# Reshaping a minibinder for a bacterial DUF1330 protein

The target is a bacterial DUF1330 domain-containing protein, and the starting design is a helical minibinder of 64 residues. Every structure and binding outcome here comes from computation rather than measurement.

Target sequence: MSGYICVNGTILDQDKMAEYAGKAGKVIADHGGAIVNRSPAEVLVGQSPHKMLVVIEFPDKQAARGFFDSAEYQALVPIREQALDAIFVLGGD

Starting binder: SYSEKELKEVLAIMEEFIKEAKKPGVSKKEKLRLYNEYAFKLFKYPDELSGAAIKFLRKVKDEN

The two are predicted to dock like this:
Amino acid sequence: MSGYICVNGTILDQDKMAEYAGKAGKVIADHGGAIVNRSPAEVLVGQSPHKMLVVIEFPDKQAARGFFDSAEYQALVPIREQALDAIFVLGGD
Amino acid sequence: SYSEKELKEVLAIMEEFIKEAKKPGVSKKEKLRLYNEYAFKLFKYPDELSGAAIKFLRKVKDEN
């Protein structure tokens, strides 16, 4: 089974993104997650202004949700909002 | 597309990760933390480089 967080986003500030990413990467790892893809995004149906796709894989959907809901990750939301404008989608089993 | 400078920088980041991940005593959890850290360092480079480099780092992370 795998859980996924798919991020379709735009970097707003490179310095803030570096700070956010460094801290978020540690929390992702603490929940067993790994970045498994970074690629350009193409919208096939619907609308999004964002040109970047990042896929993060976790052991299962519960682990991915646990990461997102964790106090450690939620403490990063203020810097995330300065760094990144994005849609986060949770999927998997 | 990407420049020769960007390629050299990406290769250096990849080499540094390999050295750190293969040090004696590095646990699976620490290797995963290192992997995520280095994968994020690659985000500033063109997608052609960053995507390919991240795939390679992932294979190294999953070895042994």

The binder lies against the target mainly through its second helix. Binder K29, L32 and R33 gather around target residues A29 to A34, where a helix turns into a strand, and R33 forms a salt bridge with target D30. Binder Y35 and N36 hydrogen-bond to the target backbone, while F40 and F43 both rest against target I35. From the third helix, binder D47 and R58 pair with target R38 and E57, respectively.

Each mutant is built on the best design so far, called the current lead.

## 1. K44F

Problem: Is there any binding penalty from K44F?

Solution: None; the prediction is a bonus. Binder K44 has no lasting contact with the target, whereas phenylalanine settles against target Q14, M17 and A18. The ring probably buries surface that a flexible, charged lysine leaves exposed. This mutant becomes the current lead.

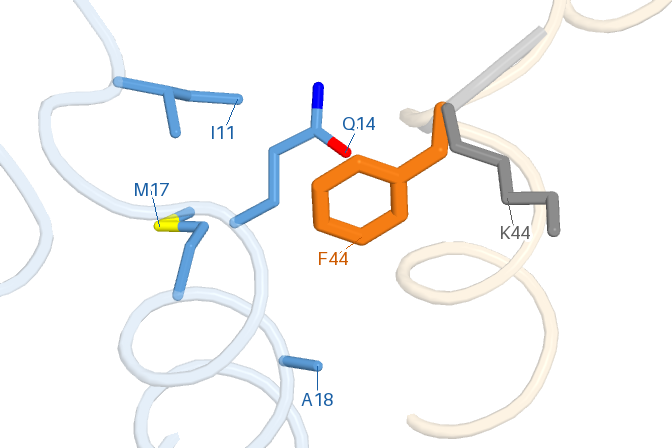
Binder K44F, with the old side chain gray, the new one orange, and target I11, Q14, M17 and A18 blue. Throughout, dashed lines are the polar contacts of just the one model drawn; the text follows the consensus of the predictions, so the two can differ.

## 2. Y35R

Problem: Does Y35R bind better or worse than the current lead?

Solution: Far worse, by prediction. Binder Y35 hydrogen-bonds to the backbone of target I35, and with arginine there the binder cannot be placed reliably. A positive charge may be hard to accommodate beside this nonpolar stretch of strand. Tyrosine stays.

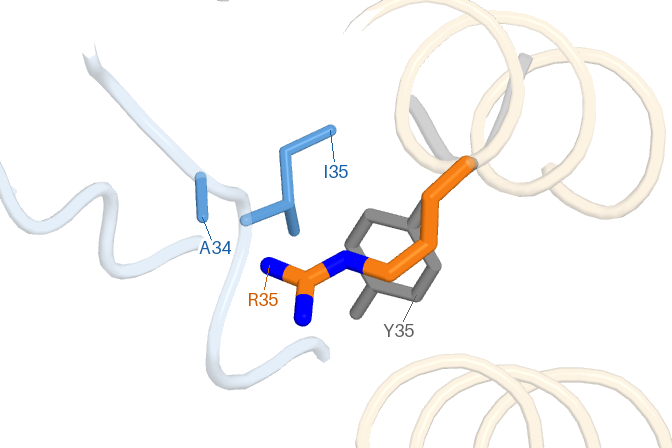
Binder Y35R beside target A34 and I35.

## 3. L32W

Problem: Would L32W hurt how the binder sticks to the target?

Solution: Yes, it is predicted to hurt badly. Binder L32 lies against target A29, G32, G33 and A34, while the tryptophan mutant finds no convincing fit. These small residues may offer too shallow a surface for a bulky double ring. The lead is unchanged.

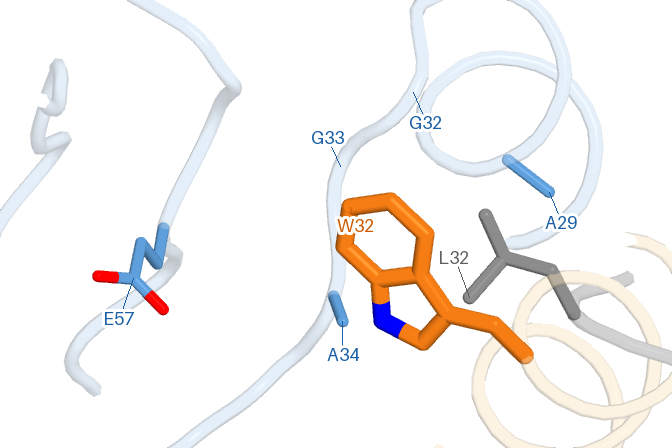
Binder L32W with target A29, G32, G33, A34 and E57.

## 4. L32H and R33E

Problem: Do L32H and R33E together damage binding?

Solution: They do; modelled binding suffers greatly, and the pair is dropped. In the lead, binder L32 covers the target's turn, and R33 touches target A29 and pairs with D30. The mutant's position is uncertain. Glutamate could repel target D30, but its effect cannot be separated from the histidine's.

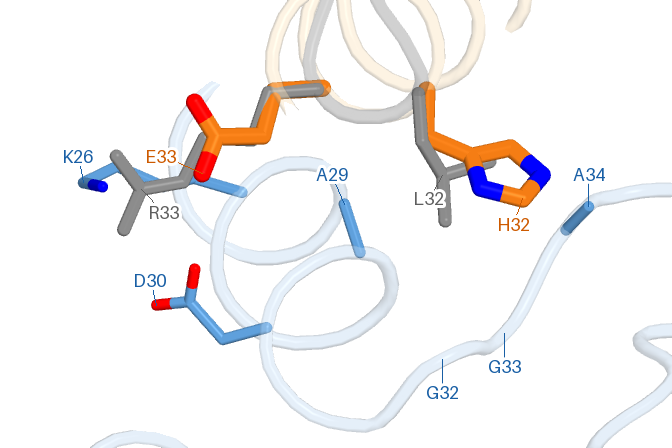
Binder L32H and R33E near target K26, A29, D30 and G32 to A34.

## 5. L32E and D47T

Problem: What is the impact of L32E with D47T on binding?

Solution: Strongly negative, the model suggests. The substitutions alter both binder L32, on the target's turn, and binder D47, which pairs with target R38 and touches P40. No dependable arrangement emerges. The new charge, the removed salt bridge or both could be responsible, and neither substitution is kept.

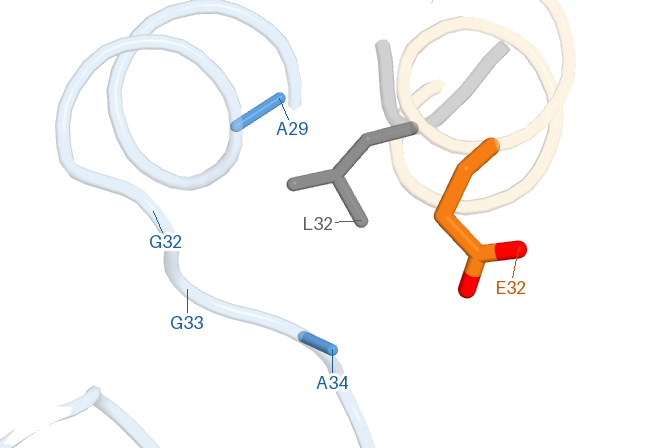
Binder L32E beside target A29, G32, G33 and A34.

## 6. L32K and R33E

Problem: Does combining L32K with R33E carry a binding penalty?

Solution: Yes, a large predicted one. The lead's contacts around target A29 and D30 give way to a poorly defined complex. Mutant 4 shares the charge reversal at binder position 33, so repulsion from target D30 is a reasonable suspect, though neither mutant isolates R33E. The lead stands.

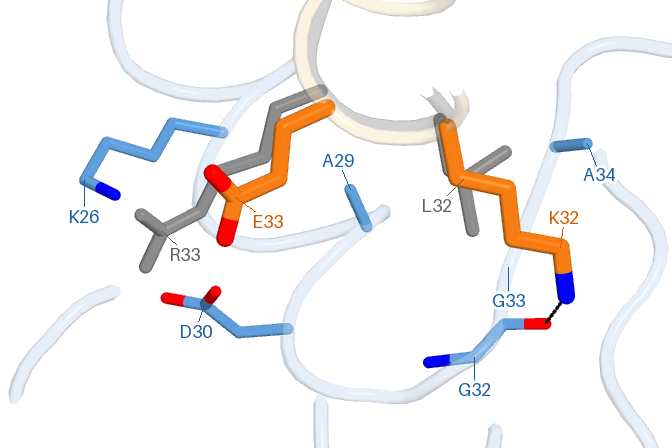
Binder L32K and R33E near target K26, A29, D30 and G32 to A34.

## 7. F43M

Problem: Does F43M leave the binder holding the target better or worse than the current lead?

Solution: Worse, according to the model. Binder F43 nestles against target I35, R38 and V54, and its backbone hydrogen-bonds to R38. Methionine is also nonpolar, but its shape may suit this spot less well. Without a trustworthy structure the cause stays open, and the mutant is set aside.

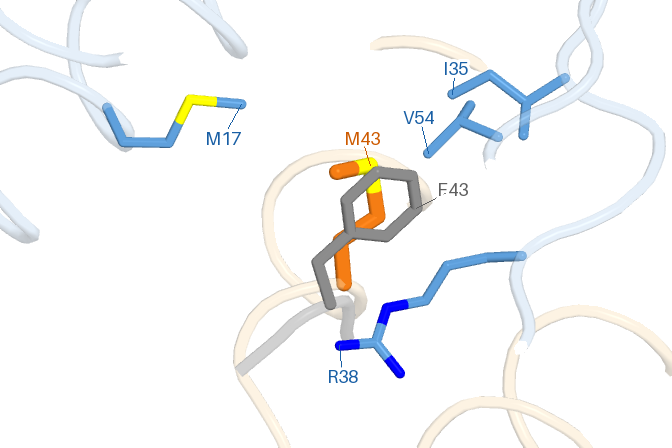
Binder F43M among target M17, I35, R38 and V54.

## 8. D47E

Problem: Would D47E weaken the binder's hold?

Solution: Yes, it is expected to weaken it greatly. Binder D47 forms a salt bridge with target R38 beside P40. Glutamate keeps the charge and adds just one carbon, yet the binder has no clear docking position. Reach and geometry seem to matter here, so aspartate stays.

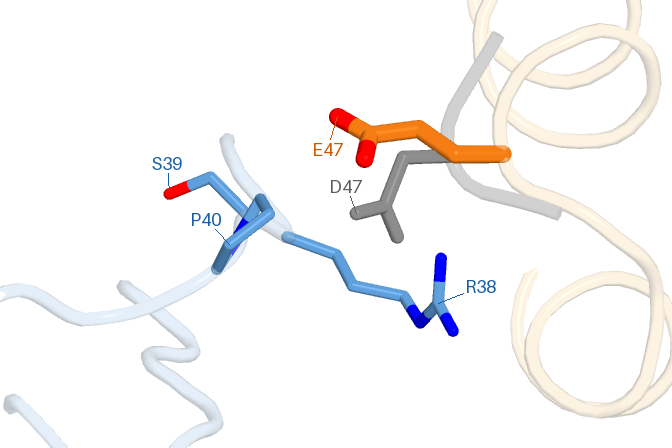
Binder D47E beside target R38, S39 and P40.

## 9. R58S

Problem: Does R58S damage binding to the target?

Solution: It does; predicted binding suffers. In the current lead, binder R58 lies along target V36 and hydrogen-bonds to its backbone. Serine is probably too short to do the same, although the mutant complex is too uncertain to confirm this. Arginine is retained.

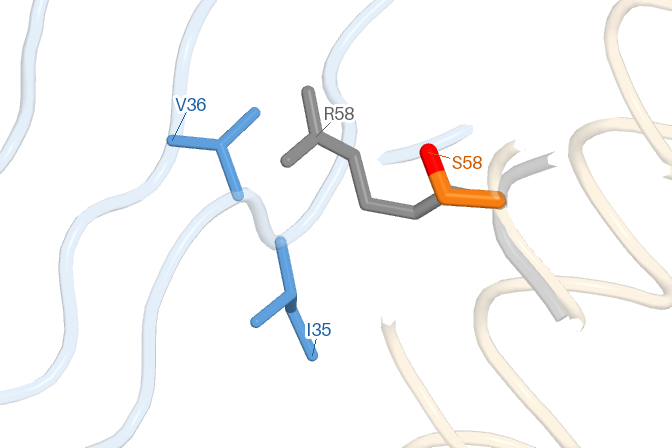
Binder R58S next to target I35 and V36.

## 10. D47L

Problem: How would you describe the effect of D47L on binding?

Solution: Negative, in the model. Leucine cannot replace the salt bridge between binder D47 and target R38, and no reliable placement results. The drop is smaller than with glutamate, so charge alone does not explain this position. The lead carries on unchanged.

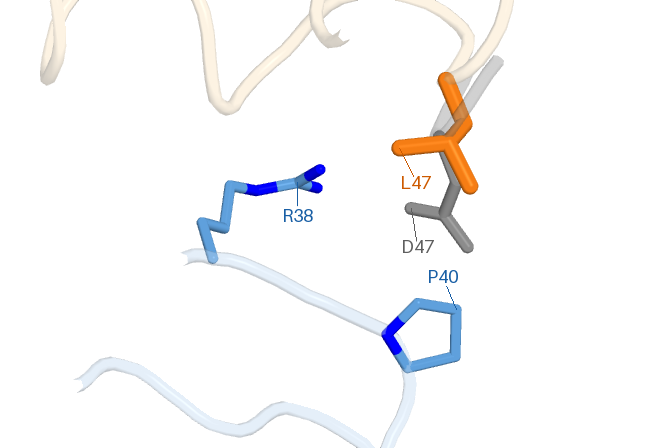
Binder D47L with target R38 and P40.

## 11. L32Q and F43A

Problem: Is there a binding cost to L32Q with F43A?

Solution: None; predicted binding improves greatly, and both enter the lead. Binder Q32 gives up leucine's steady contact with the target's turn. Binder A43 loses the ring's packing against target I35, R38 and V54 but keeps the backbone hydrogen bond to R38.

The whole binder shifts. Its K5 gains a salt bridge with target D15, although its E9 also approaches that like charge. Binder Y35 loses its hydrogen bond to target I35, and binder N36 leaves target G25 and gains packing against A34. A smaller residue at position 43 may let the helix reseat, but neither substitution is tested alone, so the credit belongs to the pair.

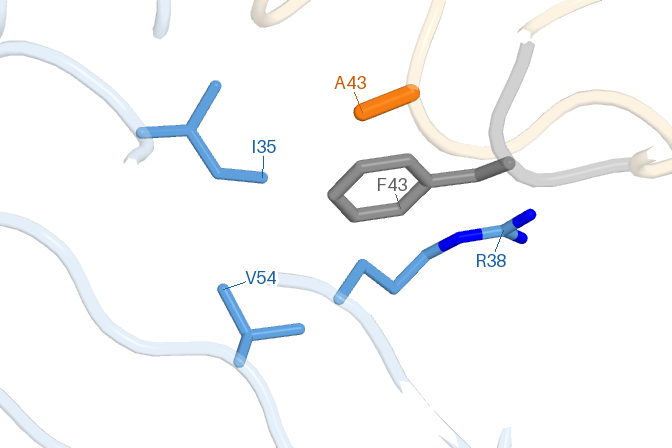
Binder F43A with target I35, R38 and V54.

## 12. A43W

Problem: Is binding better or worse with A43W than in the current lead?

Solution: The prediction is far worse. Binder A43 sits close enough to hydrogen-bond to target R38 through its backbone, and the tryptophan mutant has no credible bound arrangement. The shifted helix probably leaves too little room for a large ring. Alanine stays.

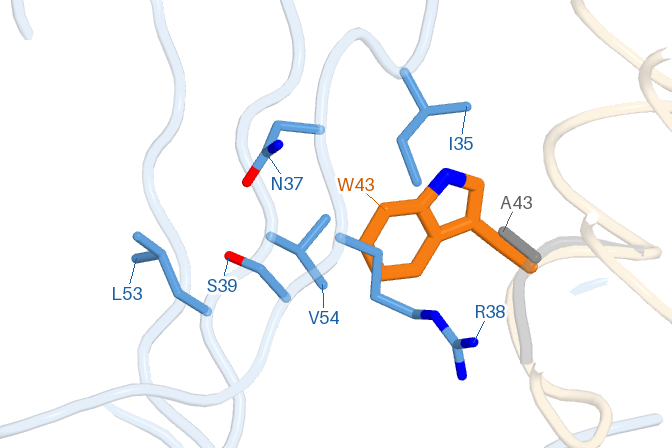
Binder A43W, laid onto the earlier design's pose, near target I35, N37, R38, S39, L53 and V54.

## 13. E37M

Problem: Would E37M hurt the binder's grip?

Solution: Yes, it is predicted to hurt a great deal. Binder E37 rests against target G25 and K26, and methionine touches the same residues, so the contacts do not explain the loss. Attraction between glutamate and target K26 may contribute, though no salt bridge appears. Glutamate is kept.

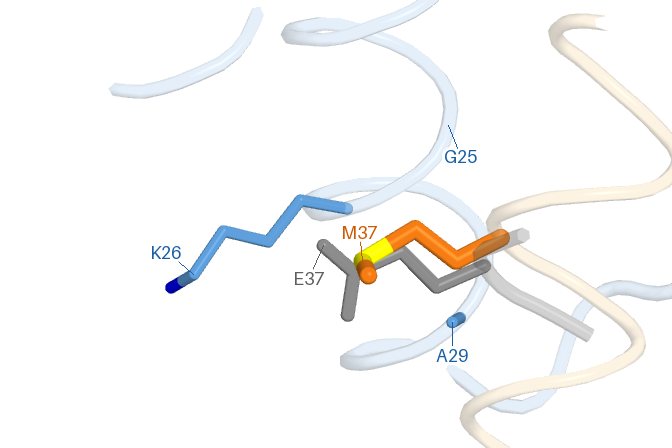
Binder E37M beside target G25, K26 and A29.

## 14. K41H

Problem: Does K41H harm binding?

Solution: It doesn't; computed binding improves. Binder K41 touches only target G22. Histidine keeps that contact, adds target A21 and hydrogen-bonds to the backbone of A18. A compact polar ring seems well suited to a helix face whose small residues leave the backbone accessible.

Nearby, binder Y45 now meets target A18, and binder F44 trades target M52 for R38. K41H joins the lead.

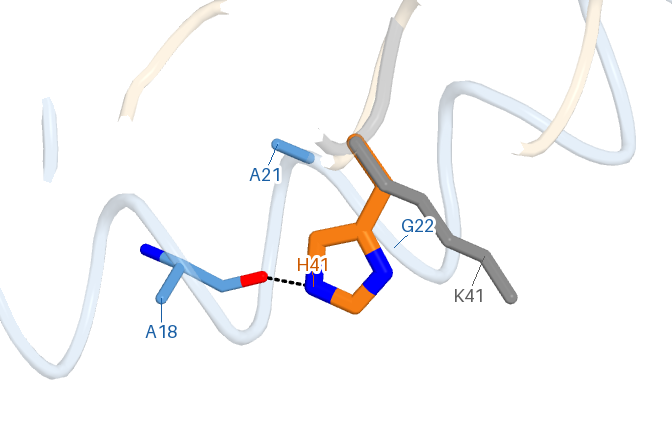
Binder K41H against target A18, A21 and G22.

## 15. E37Y and H41L

Problem: What impact do E37Y and H41L have on binding?

Solution: A strongly negative one, by prediction. Binder E37 and H41 both lie on the target helix running through A18 and K26, and the mutant cannot be docked with confidence. Leucine lacks histidine's side-chain hydrogen bonding, while tyrosine replaces a charge with bulk. Either could matter, and both are discarded.

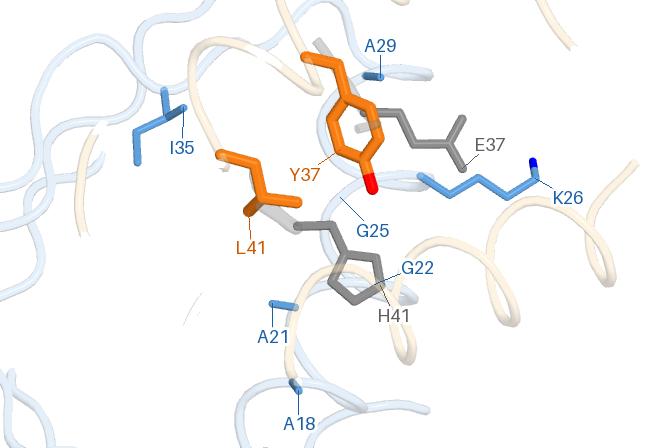
Binder E37Y and H41L, laid onto the earlier design's pose, with target A18, A21, G22, G25, K26, A29 and I35.

## 16. N36S

Problem: Any binding penalty from N36S?

Solution: Yes, the model predicts one. Binder N36 hydrogen-bonds to the backbone of target G33 and touches A34. Serine contacts target A29 and A34 but loses the hydrogen bond, probably because it is shorter. Binder Y45 also lets go of target A18. Binder D47 regains a salt bridge to target R38, but asparagine is still preferred and stays.

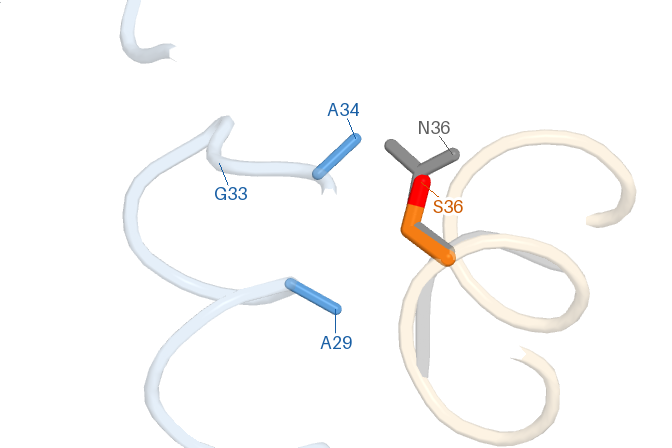
Binder N36S near target A29, G33 and A34.

## 17. F44M

Problem: With F44M, does the binder hold the target better or worse than the current lead does?

Solution: Much worse, as modelled. Binder F44 now fits against target M17, A21, R38 and V54, with a hydrogen bond from its backbone to Q14. Methionine loses the R38 contact and that bond, suggesting that a broad, rigid ring fills this site better than a flexible chain. Binder D47 again pairs with target R38, while binder R33 comes near the like charge of target K26. Phenylalanine remains.

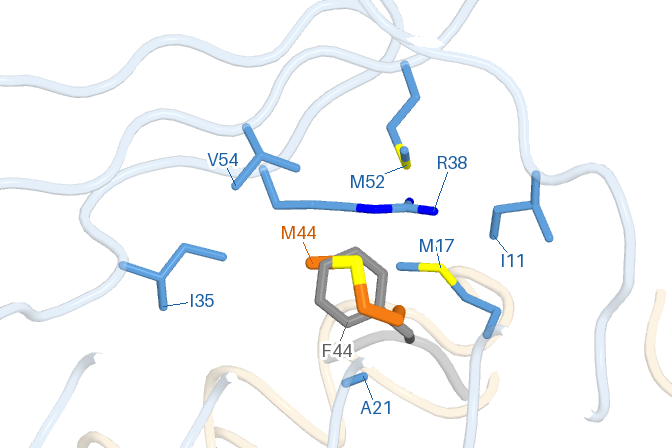
Binder F44M among target I11, M17, A21, I35, R38, M52 and V54.

## 18. N36E

Problem: Would N36E hurt how well the binder holds on?

Solution: Yes, a large loss is predicted. The amide of binder N36 can donate a hydrogen bond to the backbone of target G33, which a charged glutamate cannot. The mutant's placement is unresolved, but a longer, acidic side chain plausibly fits poorly against this turn. The lead keeps asparagine.

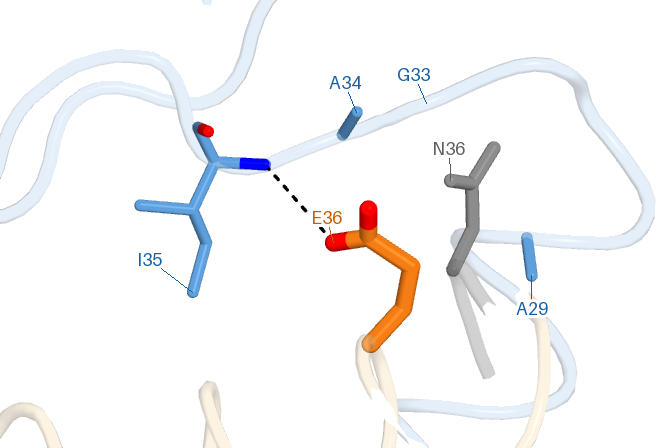
Binder N36E beside target A29, G33, A34 and I35.

## What this target wants from a binder

The best design overall is mutant 14, carrying L32Q, K41H, F43A and K44F. It is predicted to bind far better than the start, with a confidently modelled interface.

Final binder: SYSEKELKEVLAIMEEFIKEAKKPGVSKKEKQRLYNEYAFHLAFYPDELSGAAIKFLRKVKDEN

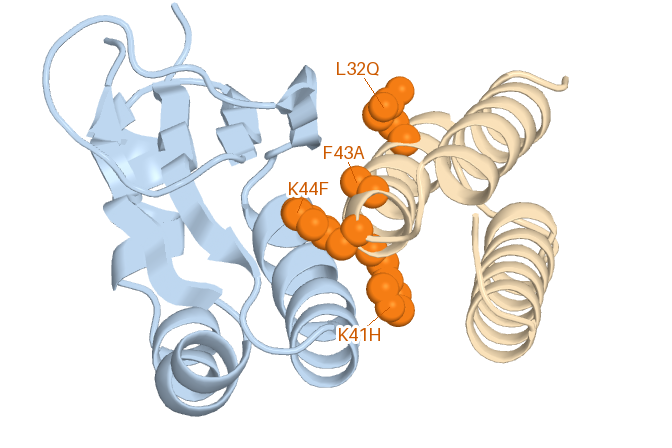
The final complex, with the target pale blue, the binder pale orange and side chains that differ from the start as orange spheres.

The predictions favor an aromatic core on the binder's second helix. Binder F40, never varied, contacts target A21, A24, G25, I28, I35 and I56. Binder F44 covers the patch around target M17 and V54, where it outperforms both lysine and methionine. Alanine at binder position 43 is favored in combination with glutamine at 32, even though both give up packing.

Around that core, the predictions favor polar side chains that reach the target's backbone: binder N36 for target G33, and binder H41 for target A18. Charged residues line the edges, with binder R33 pairing with target D30, binder K5 with target D15, and binder E37 lying beside target K26. Binder Y35, D47 and R58 resist the replacements tried before the shift, though they make no steady contacts in the final interface.

The modelled outcomes argue against tryptophan at binder position 32 or 43, serine or glutamate at 36, methionine at 37 and, less certainly, an acid facing target D30. Even conservative swaps such as D47E and F44M carry large predicted costs, so side-chain shape and reach deserve as much attention as chemical class.